Biochemist: The target is stage V sporulation protein T from a Clostridiales bacterium: MDQTINDDSDGDPLEIYTDHDGEVVLKKYSPIGEIATIAKDYTDSLYRTLGHIALISDRDAIVAVSGSSKKDSFEKALSTEADQVLKDRSVILKNISDGDRLIPLVPEDDVNQYTAQIICPIVSDAEVVGGLMLLSKESGVRMTNVDLKVVETACAIIGRQMEQ

The starting minibinder is: SLAAADADEEEEELAVAIRFAIDPMVAIYRRRRRNGDEEGTEELFEEHFEELEEMFDDEEAIEAARRRLRRILSQ

Co-folded model of the target and the binder:
């Protein structure tokens, strides 16, 4: 039995720290836990609806993946290139079939295996809090304005839901 | 014609986006119901549909989606 599979999907652990003053620090980790729970519902829905690998990140790392193995992306940090797209508040739709130069989502990826991608920032209270990404590694796949519109809709909804 | 093809694509985009908007809400509701934690769900749905109304200019399609969600959730 693979122990890493038993720890996925539900109820991410909270870490409790006592700061220098002796106060319990819980506030920092509660928003991350809420994002991860909701994020998996959205990536599952995106994968089921569109048929592409769907990923969501917070500001630092991938927090949900559907349509591929978690070992590929889950909890990995974003590549510098993907992080910059989110920080710039850019939306990208790229297809190898259009001659586009695709970017890696995480540093470990071989971008030459990608065939199409969308990256869209999730904005909450005017701040980038993460990103939503679609990815394909399948030959002949092209992402379209339908895929883009769905991703933009999901980003807006998630961002609204994260507002306090 | 090209104009007809563009209109068909826009209709498909709207239909897919509206369907996507409902699926996660059903999943969230079912998870919360299994966990016995239904507090705040109606407010979440209200915020969800407010966002759809801002993004789409099709009151009839959005109202149909709202009715479908209520039907699914009422069992």
């Amino acid at each position: 039995m693979d122990q890493t599979i038993n720890d996925d999907s539900d109820g991410d652990p909270l870490e409790i720290y006592t700061d220098h003053d002796g106060e319990v620090v819980l506030k920092k980790y509660s928003p991350i836990g809420e994002i991860a729970t909701i994020a998996k519902d959205y990536t599952d829905s995106l994968y089921r609806t569109l048929g592409h690998i769907a990923l969501i990140s917070d500001r630092d790392a991938i927090v949900a993946v559907s349509g591929s193995s978690k070992k590929d992306s889950f909890e990995k940090a974003l590549s510098t290139e993907a992080d910059q797209v989110l920080k710039d508040r850019s939306v990208i739709l790229k297809n190898i079939s259009d001659g586009d130069r695709l970017i890696p989502l995480v540093p470990e990826d071989d971008v030459n295996q990608y065939t199409a991608q969308i990256i869209c920032p999730i904005v909450s209270d005017a701040e980038v809090v993460g990103g939503l990404m679609l990815l394909s590694k399948e030959s002949g796949v092209r992402m379209t304005n339908v895929d883009l519109k769905v991703v933009e809709t999901a980003c807006a909804i998630i961002g609204r839901q994260m507002e306090q | 014609s090209l104009a007809a093809a563009d209109a068909d694509e826009e209709e498909e985009e709207l239909a897919v986006a509206i369907r996507f908007a409902i699926d996660p809400m059903v999943a969230i509701y079912r998870r919360r119901r299994r966990n016995g934690d239904e507090e705040g769900t109606e407010e979440l749905f209200e915020e969800h549909f407010e966002e759809l109304e801002e993004m789409f200019d099709d009151e009839e399609a959005i109202e149909a989606a709202r009715r479908r969600l209520r039907r699914i959730l009422s069992q």

The structures and binding effects here are all model predictions, not measurements.

Is the L52I variant expected to keep, gain or lose binding?

Structural biologist: It is likely to keep it. L52, on the binder's second helix, only grazes the target's T153 and I157, and isoleucine grazes just T153. Swapping similar hydrophobic side chains at so marginal a contact plausibly matters little. The starting design remains the reference.

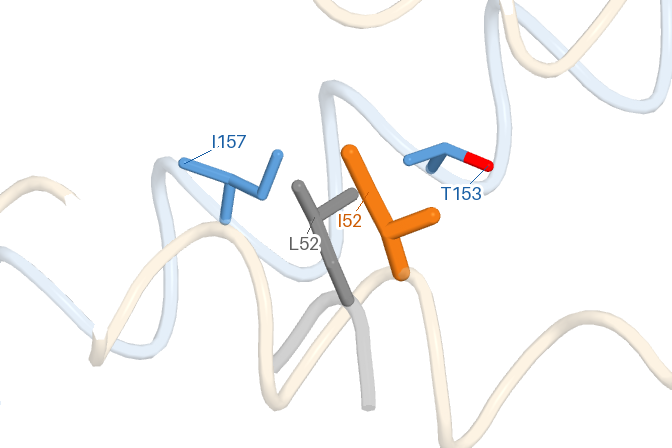
L52I beside target T153 and I157, with the old side chain gray, the new one orange and target residues blue. Throughout, dashed lines are the polar contacts of just the one model drawn; the discussion ignores those that don't recur across predictions.

Biochemist: What is your best estimate of the effect of L44I?

Structural biologist: It strengthens binding greatly, by this estimate. Leucine on the second helix rests against target Q161, which isoleucine hardly reaches. Elsewhere, binder R19 now meets target T49 and binder E47 meets target R160. These contacts don't readily explain so large a gain. This variant becomes the reference.

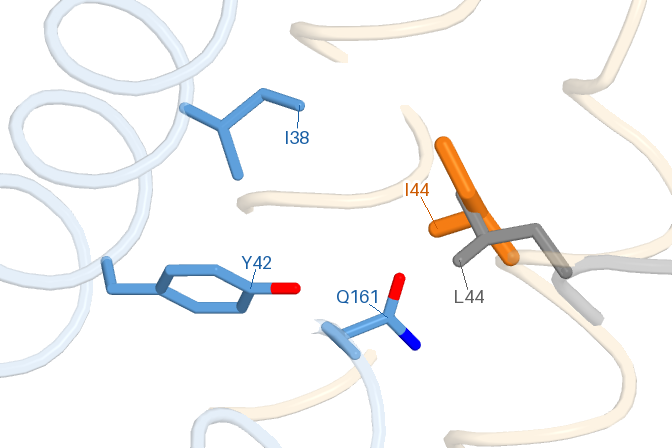
L44I with target I38, Y42 and Q161.

Biochemist: Does V16A make the binder less effective?

Structural biologist: No, it is predicted to be more effective. Valine on the first helix packs against target V146 and V150, whereas alanine only brushes them and T49. Binder E9 gains a hydrogen bond to target N145, while binder R19 leaves T49. Alanine favors helices more than valine does and may let this one settle better. V16A joins the reference.

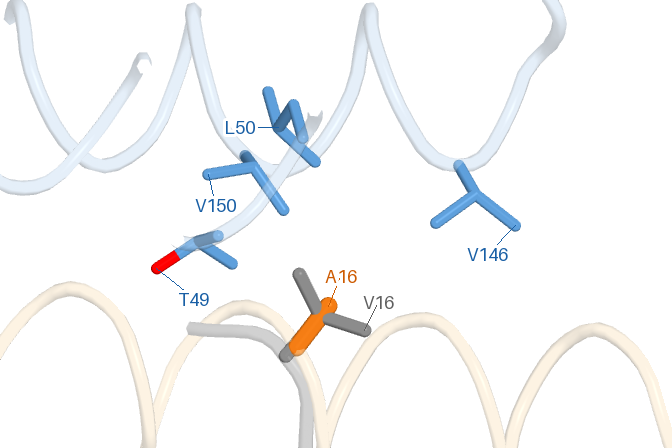
V16A with target T49, L50, V146 and V150.

Biochemist: Does P24A weaken the interaction?

Structural biologist: No, the modelled interaction tightens. Proline in the first helix lies against target D41, Y42 and S45. Alanine keeps the Y42 contact and makes a backbone hydrogen bond to S45, as binder F20 loses its own. Neighboring binder D23 also hydrogen-bonds to S45 and reaches target T49. Proline disrupts a helix's hydrogen bonding, so removing it may help this stretch fit. P24A is carried forward too.

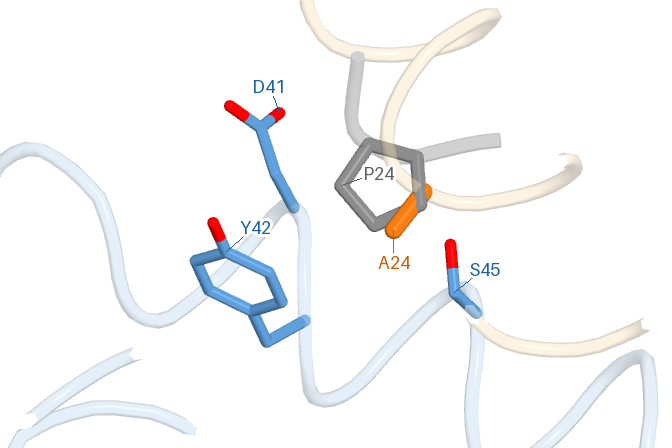
P24A with target D41, Y42 and S45.

Biochemist: How does the F20I variant bind compared with the reference?

Structural biologist: It is predicted to bind more weakly. The ring of F20, on the first helix, spans target Y42, S45, L46, V150 and A154, a largely hydrophobic patch between helices. Isoleucine keeps L46 and V150, adds T49 and L50 and makes a backbone hydrogen bond to S45, but gives up Y42 and A154. Binder I28 also loses Y42, and binder A24 its bond to S45. The smaller, branched side chain probably fills the patch less well. F20 stays.

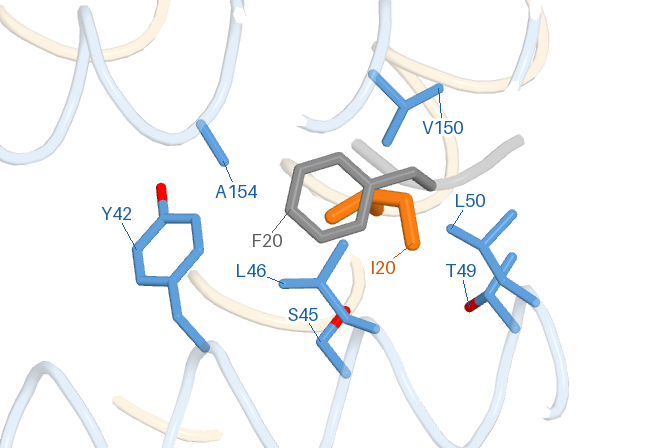
F20I with target Y42, S45, L46, T49, L50, V150 and A154.

Biochemist: Does the E13I variant gain or lose affinity?

Structural biologist: Neither; computed affinity is conserved. Glutamate and isoleucine at this first-helix position both lie against target V146 and K149, suggesting that the carbon chain matters more than the charge. Binder H48 gains target Q161, while binder F56 loses K149. The reference keeps E13.

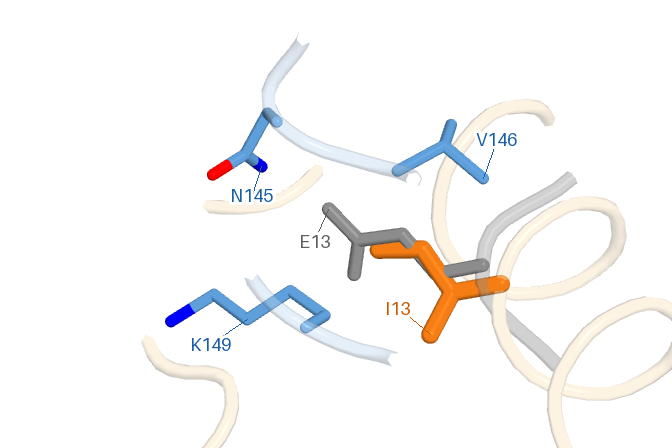
E13I with target N145, V146 and K149.

Biochemist: Should D23S keep, gain or lose binding?

Structural biologist: It is likely to keep it. Aspartate hydrogen-bonds to target S45, touches T49 and forms a salt bridge with R48. Serine engages only S45, adding a backbone hydrogen bond. Binder F20 picks up T49 and binder A27 picks up target D41, which may offset the lost bridge. The reference is unchanged.

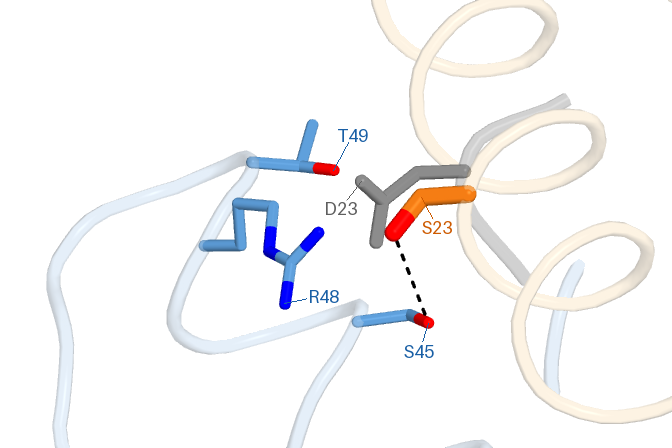
D23S with target S45, R48 and T49.

Biochemist: Would you estimate that I44V strengthens, weakens or preserves binding?

Structural biologist: It preserves it, by this estimate. Valine, like isoleucine, only skims target Q161, so the carbon removed seems to contribute little. I44 stays.

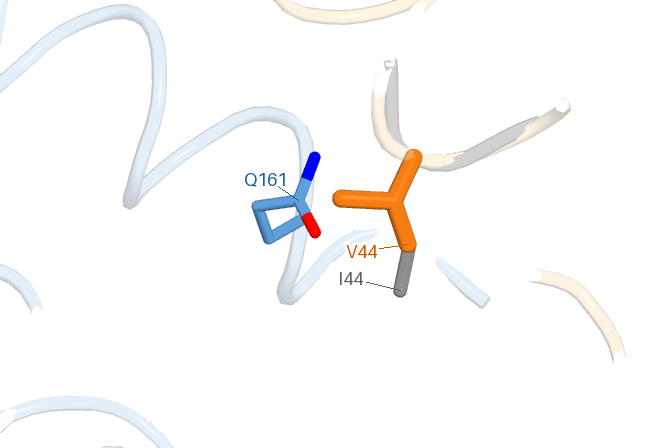
I44V with target Q161.

Biochemist: Is the binder less effective with E51N?

Structural biologist: No, it is predicted to be about equally effective. E51, on the second helix, packs against target A156 and I157 and pairs with R160. Neutral asparagine keeps the packing without the salt bridge. Binder E50 and E54 also pair with R160, perhaps making this bridge dispensable. The reference retains E51.

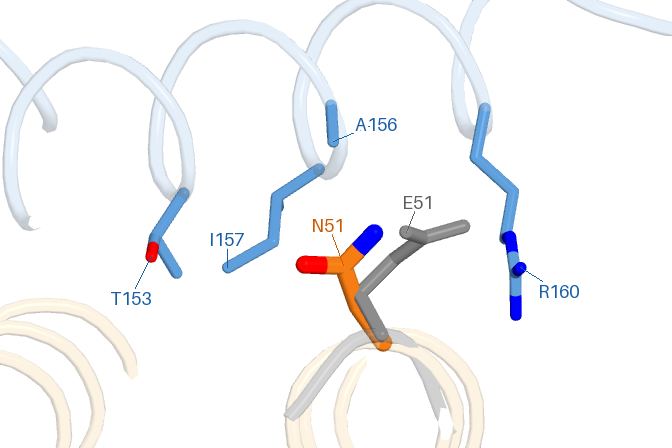
E51N with target T153, A156, I157 and R160.

Biochemist: Is the interaction weakened by A24S?

Structural biologist: No, it is essentially unaffected in the model. Serine keeps alanine's contact with target Y42 and its backbone hydrogen bond to S45. The added hydroxyl finds no new partner, and either small residue appears to suit. A24 stays.

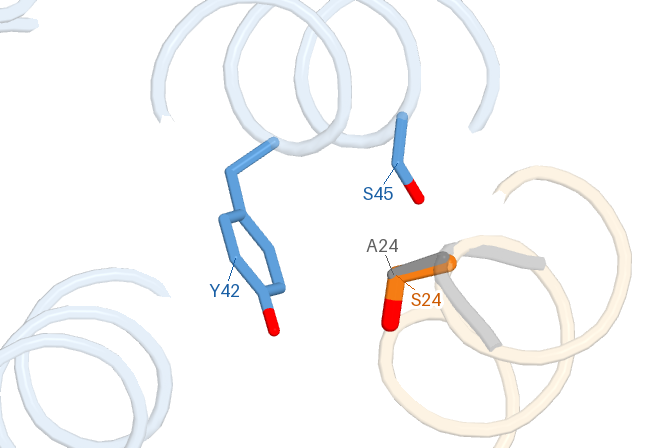
A24S with target Y42 and S45.

Biochemist: How does the A16N variant compare with the reference?

Structural biologist: It is expected to bind much as the reference does. Alanine lightly touches target V146 and V150, while asparagine packs against V146 alone. Since a larger polar residue is tolerated, alanine's advantage over valine may reflect losing the branch next to the backbone more than losing bulk. A16 is retained.

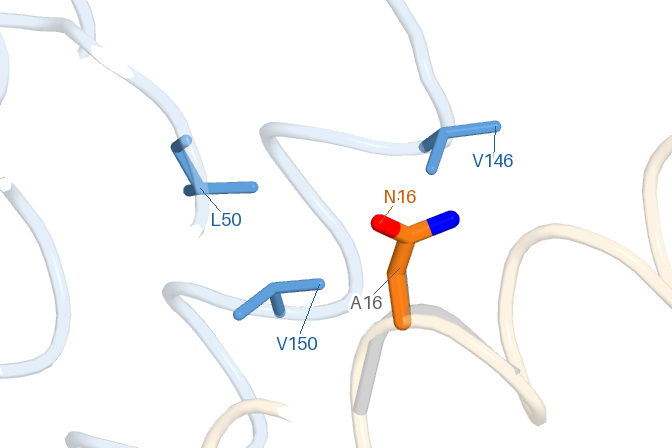
A16N with target L50, V146 and V150.

Biochemist: Does M55R gain or lose affinity?

Structural biologist: Neither; predicted affinity holds. Methionine, late in the second helix, lies against target E152 and T153. Arginine does the same, presumably using its long carbon chain, and forms no salt bridge with E152. The reference keeps M55.

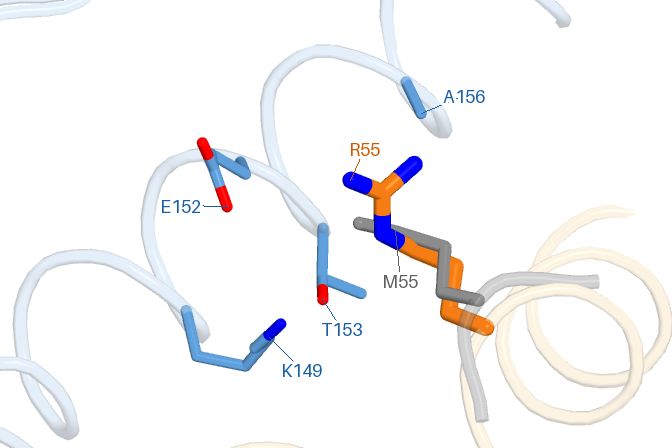
M55R with target K149, E152, T153 and A156.

Biochemist: Is E51D expected to keep, gain or lose binding?

Structural biologist: It is likely to keep it. The shorter acid loses target A156 but still touches I157, and it rests against R160 with the salt bridge intact. Reach seems unimportant here, and E51 stays.

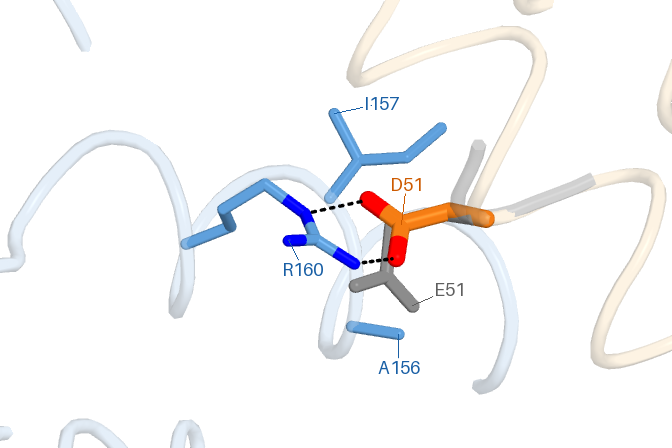
E51D with target A156, I157 and R160.

Biochemist: What is your estimate for D23F?

Structural biologist: Binding is preserved, by this estimate. Phenylalanine gives up the hydrogen bond to target S45 and the salt bridge with R48, and instead lies against both residues and T49. Binder F20 and A27 again reach target T49 and D41, respectively, while binder R31 stops packing against D41. Nonpolar contact may compensate for the polar bonds. The reference keeps D23.

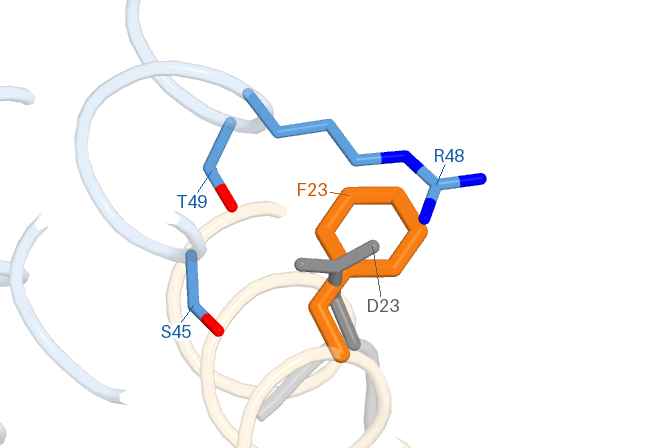
D23F with target S45, R48 and T49.

Biochemist: Does E54Q leave the binder less effective?

Structural biologist: No, it should be about equally effective, the model predicts. Glutamate on the second helix forms a salt bridge with target R160, which neutral glutamine scarcely touches. The neighboring acids may again suffice. E54 stays.

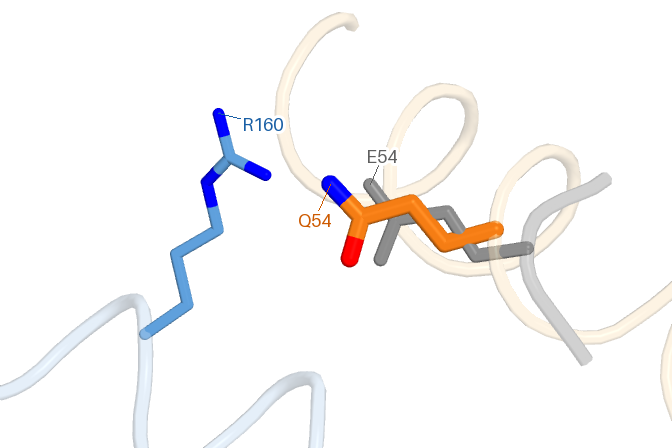
E54Q with target R160.

Biochemist: Does I44L weaken the interaction?

Structural biologist: No, the computed interaction is essentially unaffected. Restoring leucine restores the closer packing against target Q161. That is surprising after the large predicted gain from L44I, and the contacts don't account for it. The reference has since acquired A16 and A24, so isoleucine's advantage may depend on the rest of the sequence. I44 remains.

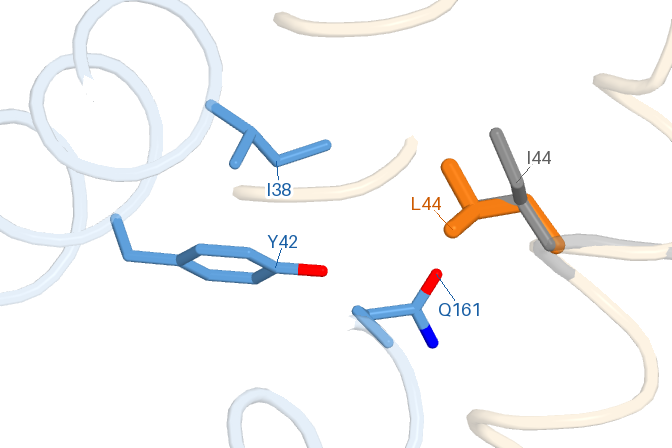
I44L with target I38, Y42 and Q161.

Biochemist: How does the D23N variant bind relative to the reference?

Structural biologist: About as well, according to the prediction. Asparagine touches target S45 and R48 without the salt bridge, and hydrogen-bonds to T49 instead of S45. Binder F20 gains a backbone hydrogen bond to S45 and contact with T49, and binder A27 meets target D41. As with serine and phenylalanine, the local contacts seem to rearrange at little cost. D23 stays.

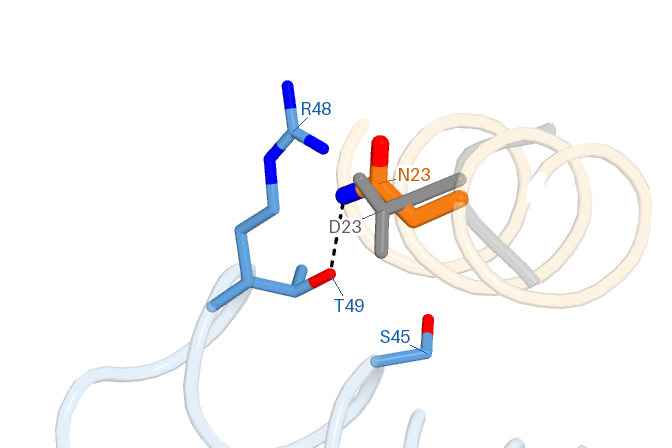
D23N with target S45, R48 and T49.

Biochemist: Is affinity gained or lost with M55A?

Structural biologist: Neither; modelled affinity is conserved. Alanine gives up methionine's packing against target E152 and T153 and only grazes K149 and T153. That packing apparently contributes little. The reference is unchanged.

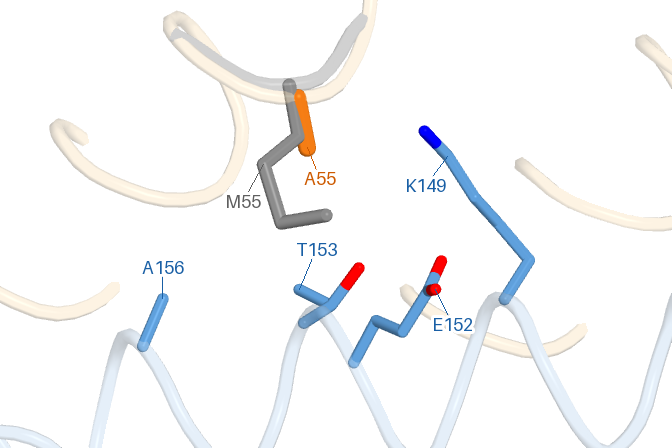
M55A with target K149, E152, T153 and A156.

Biochemist: Is the E51R variant expected to keep, gain or lose binding?

Structural biologist: It is likely to keep it. Arginine still packs against target A156 and I157, but replaces the salt bridge with a positive charge close to R160, and binder E54 loses its bridge as well. Like charges usually repel, so the contacts don't fully explain this tolerance. The packing on I157, shared by every residue tried here, may count for more than charge. E51 stays.

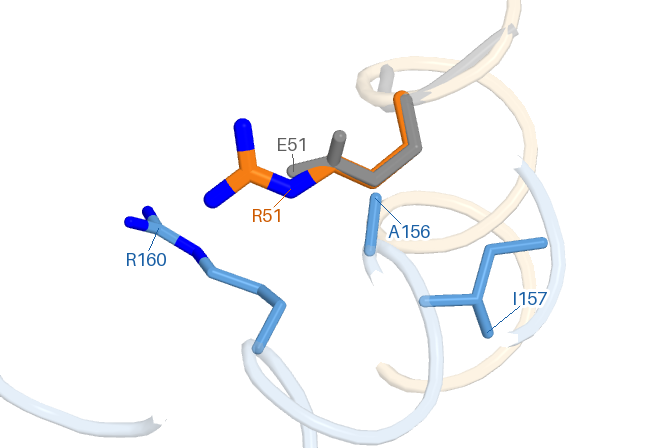
E51R with target A156, I157 and R160.

Biochemist: Which design is best overall?

Structural biologist: The one carrying V16A, P24A and L44I, which is predicted to bind far better than the start, with a confidently modelled interface: SLAAADADEEEEELAAAIRFAIDAMVAIYRRRRRNGDEEGTEEIFEEHFEELEEMFDDEEAIEAARRRLRRILSQ

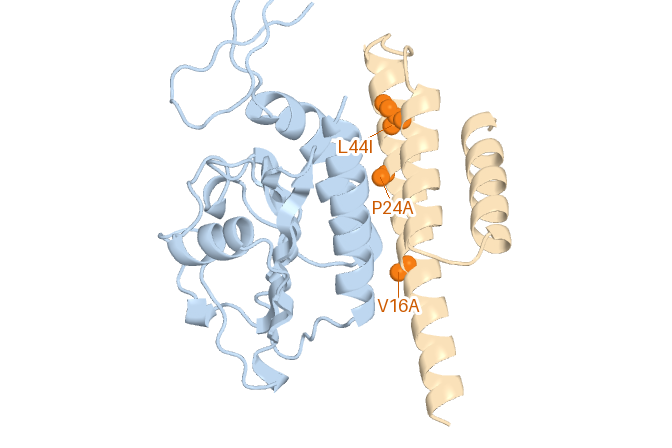
The final complex, with the target pale blue, the binder pale orange and the side chains that differ from the start as orange spheres.

Biochemist: What does this target want from a binder?

Structural biologist: The predictions favor a large aromatic side chain at binder position 20, covering target Y42, L46, V150 and A154, though isoleucine is the only alternative tried. Along the same helix they favor alanine or asparagine at 16, facing target V146, and alanine or serine at 24, close against target Y42 and S45. Position 44 takes an aliphatic residue: isoleucine helps greatly in the starting sequence, but leucine and valine match it in the final one.

Binder R31 pairs with target D41, H48 hydrogen-bonds to target Y42 and touches I157, and F56 rests on target K149, but none of these is tested by mutation. The salt bridges from binder D23 to target R48, and from E51 and E54 to target R160, each appear dispensable, and positions 13, 52 and 55 also tolerate change. What the predictions argue against is trading the ring at 20 for isoleucine, or having valine at 16 or proline at 24.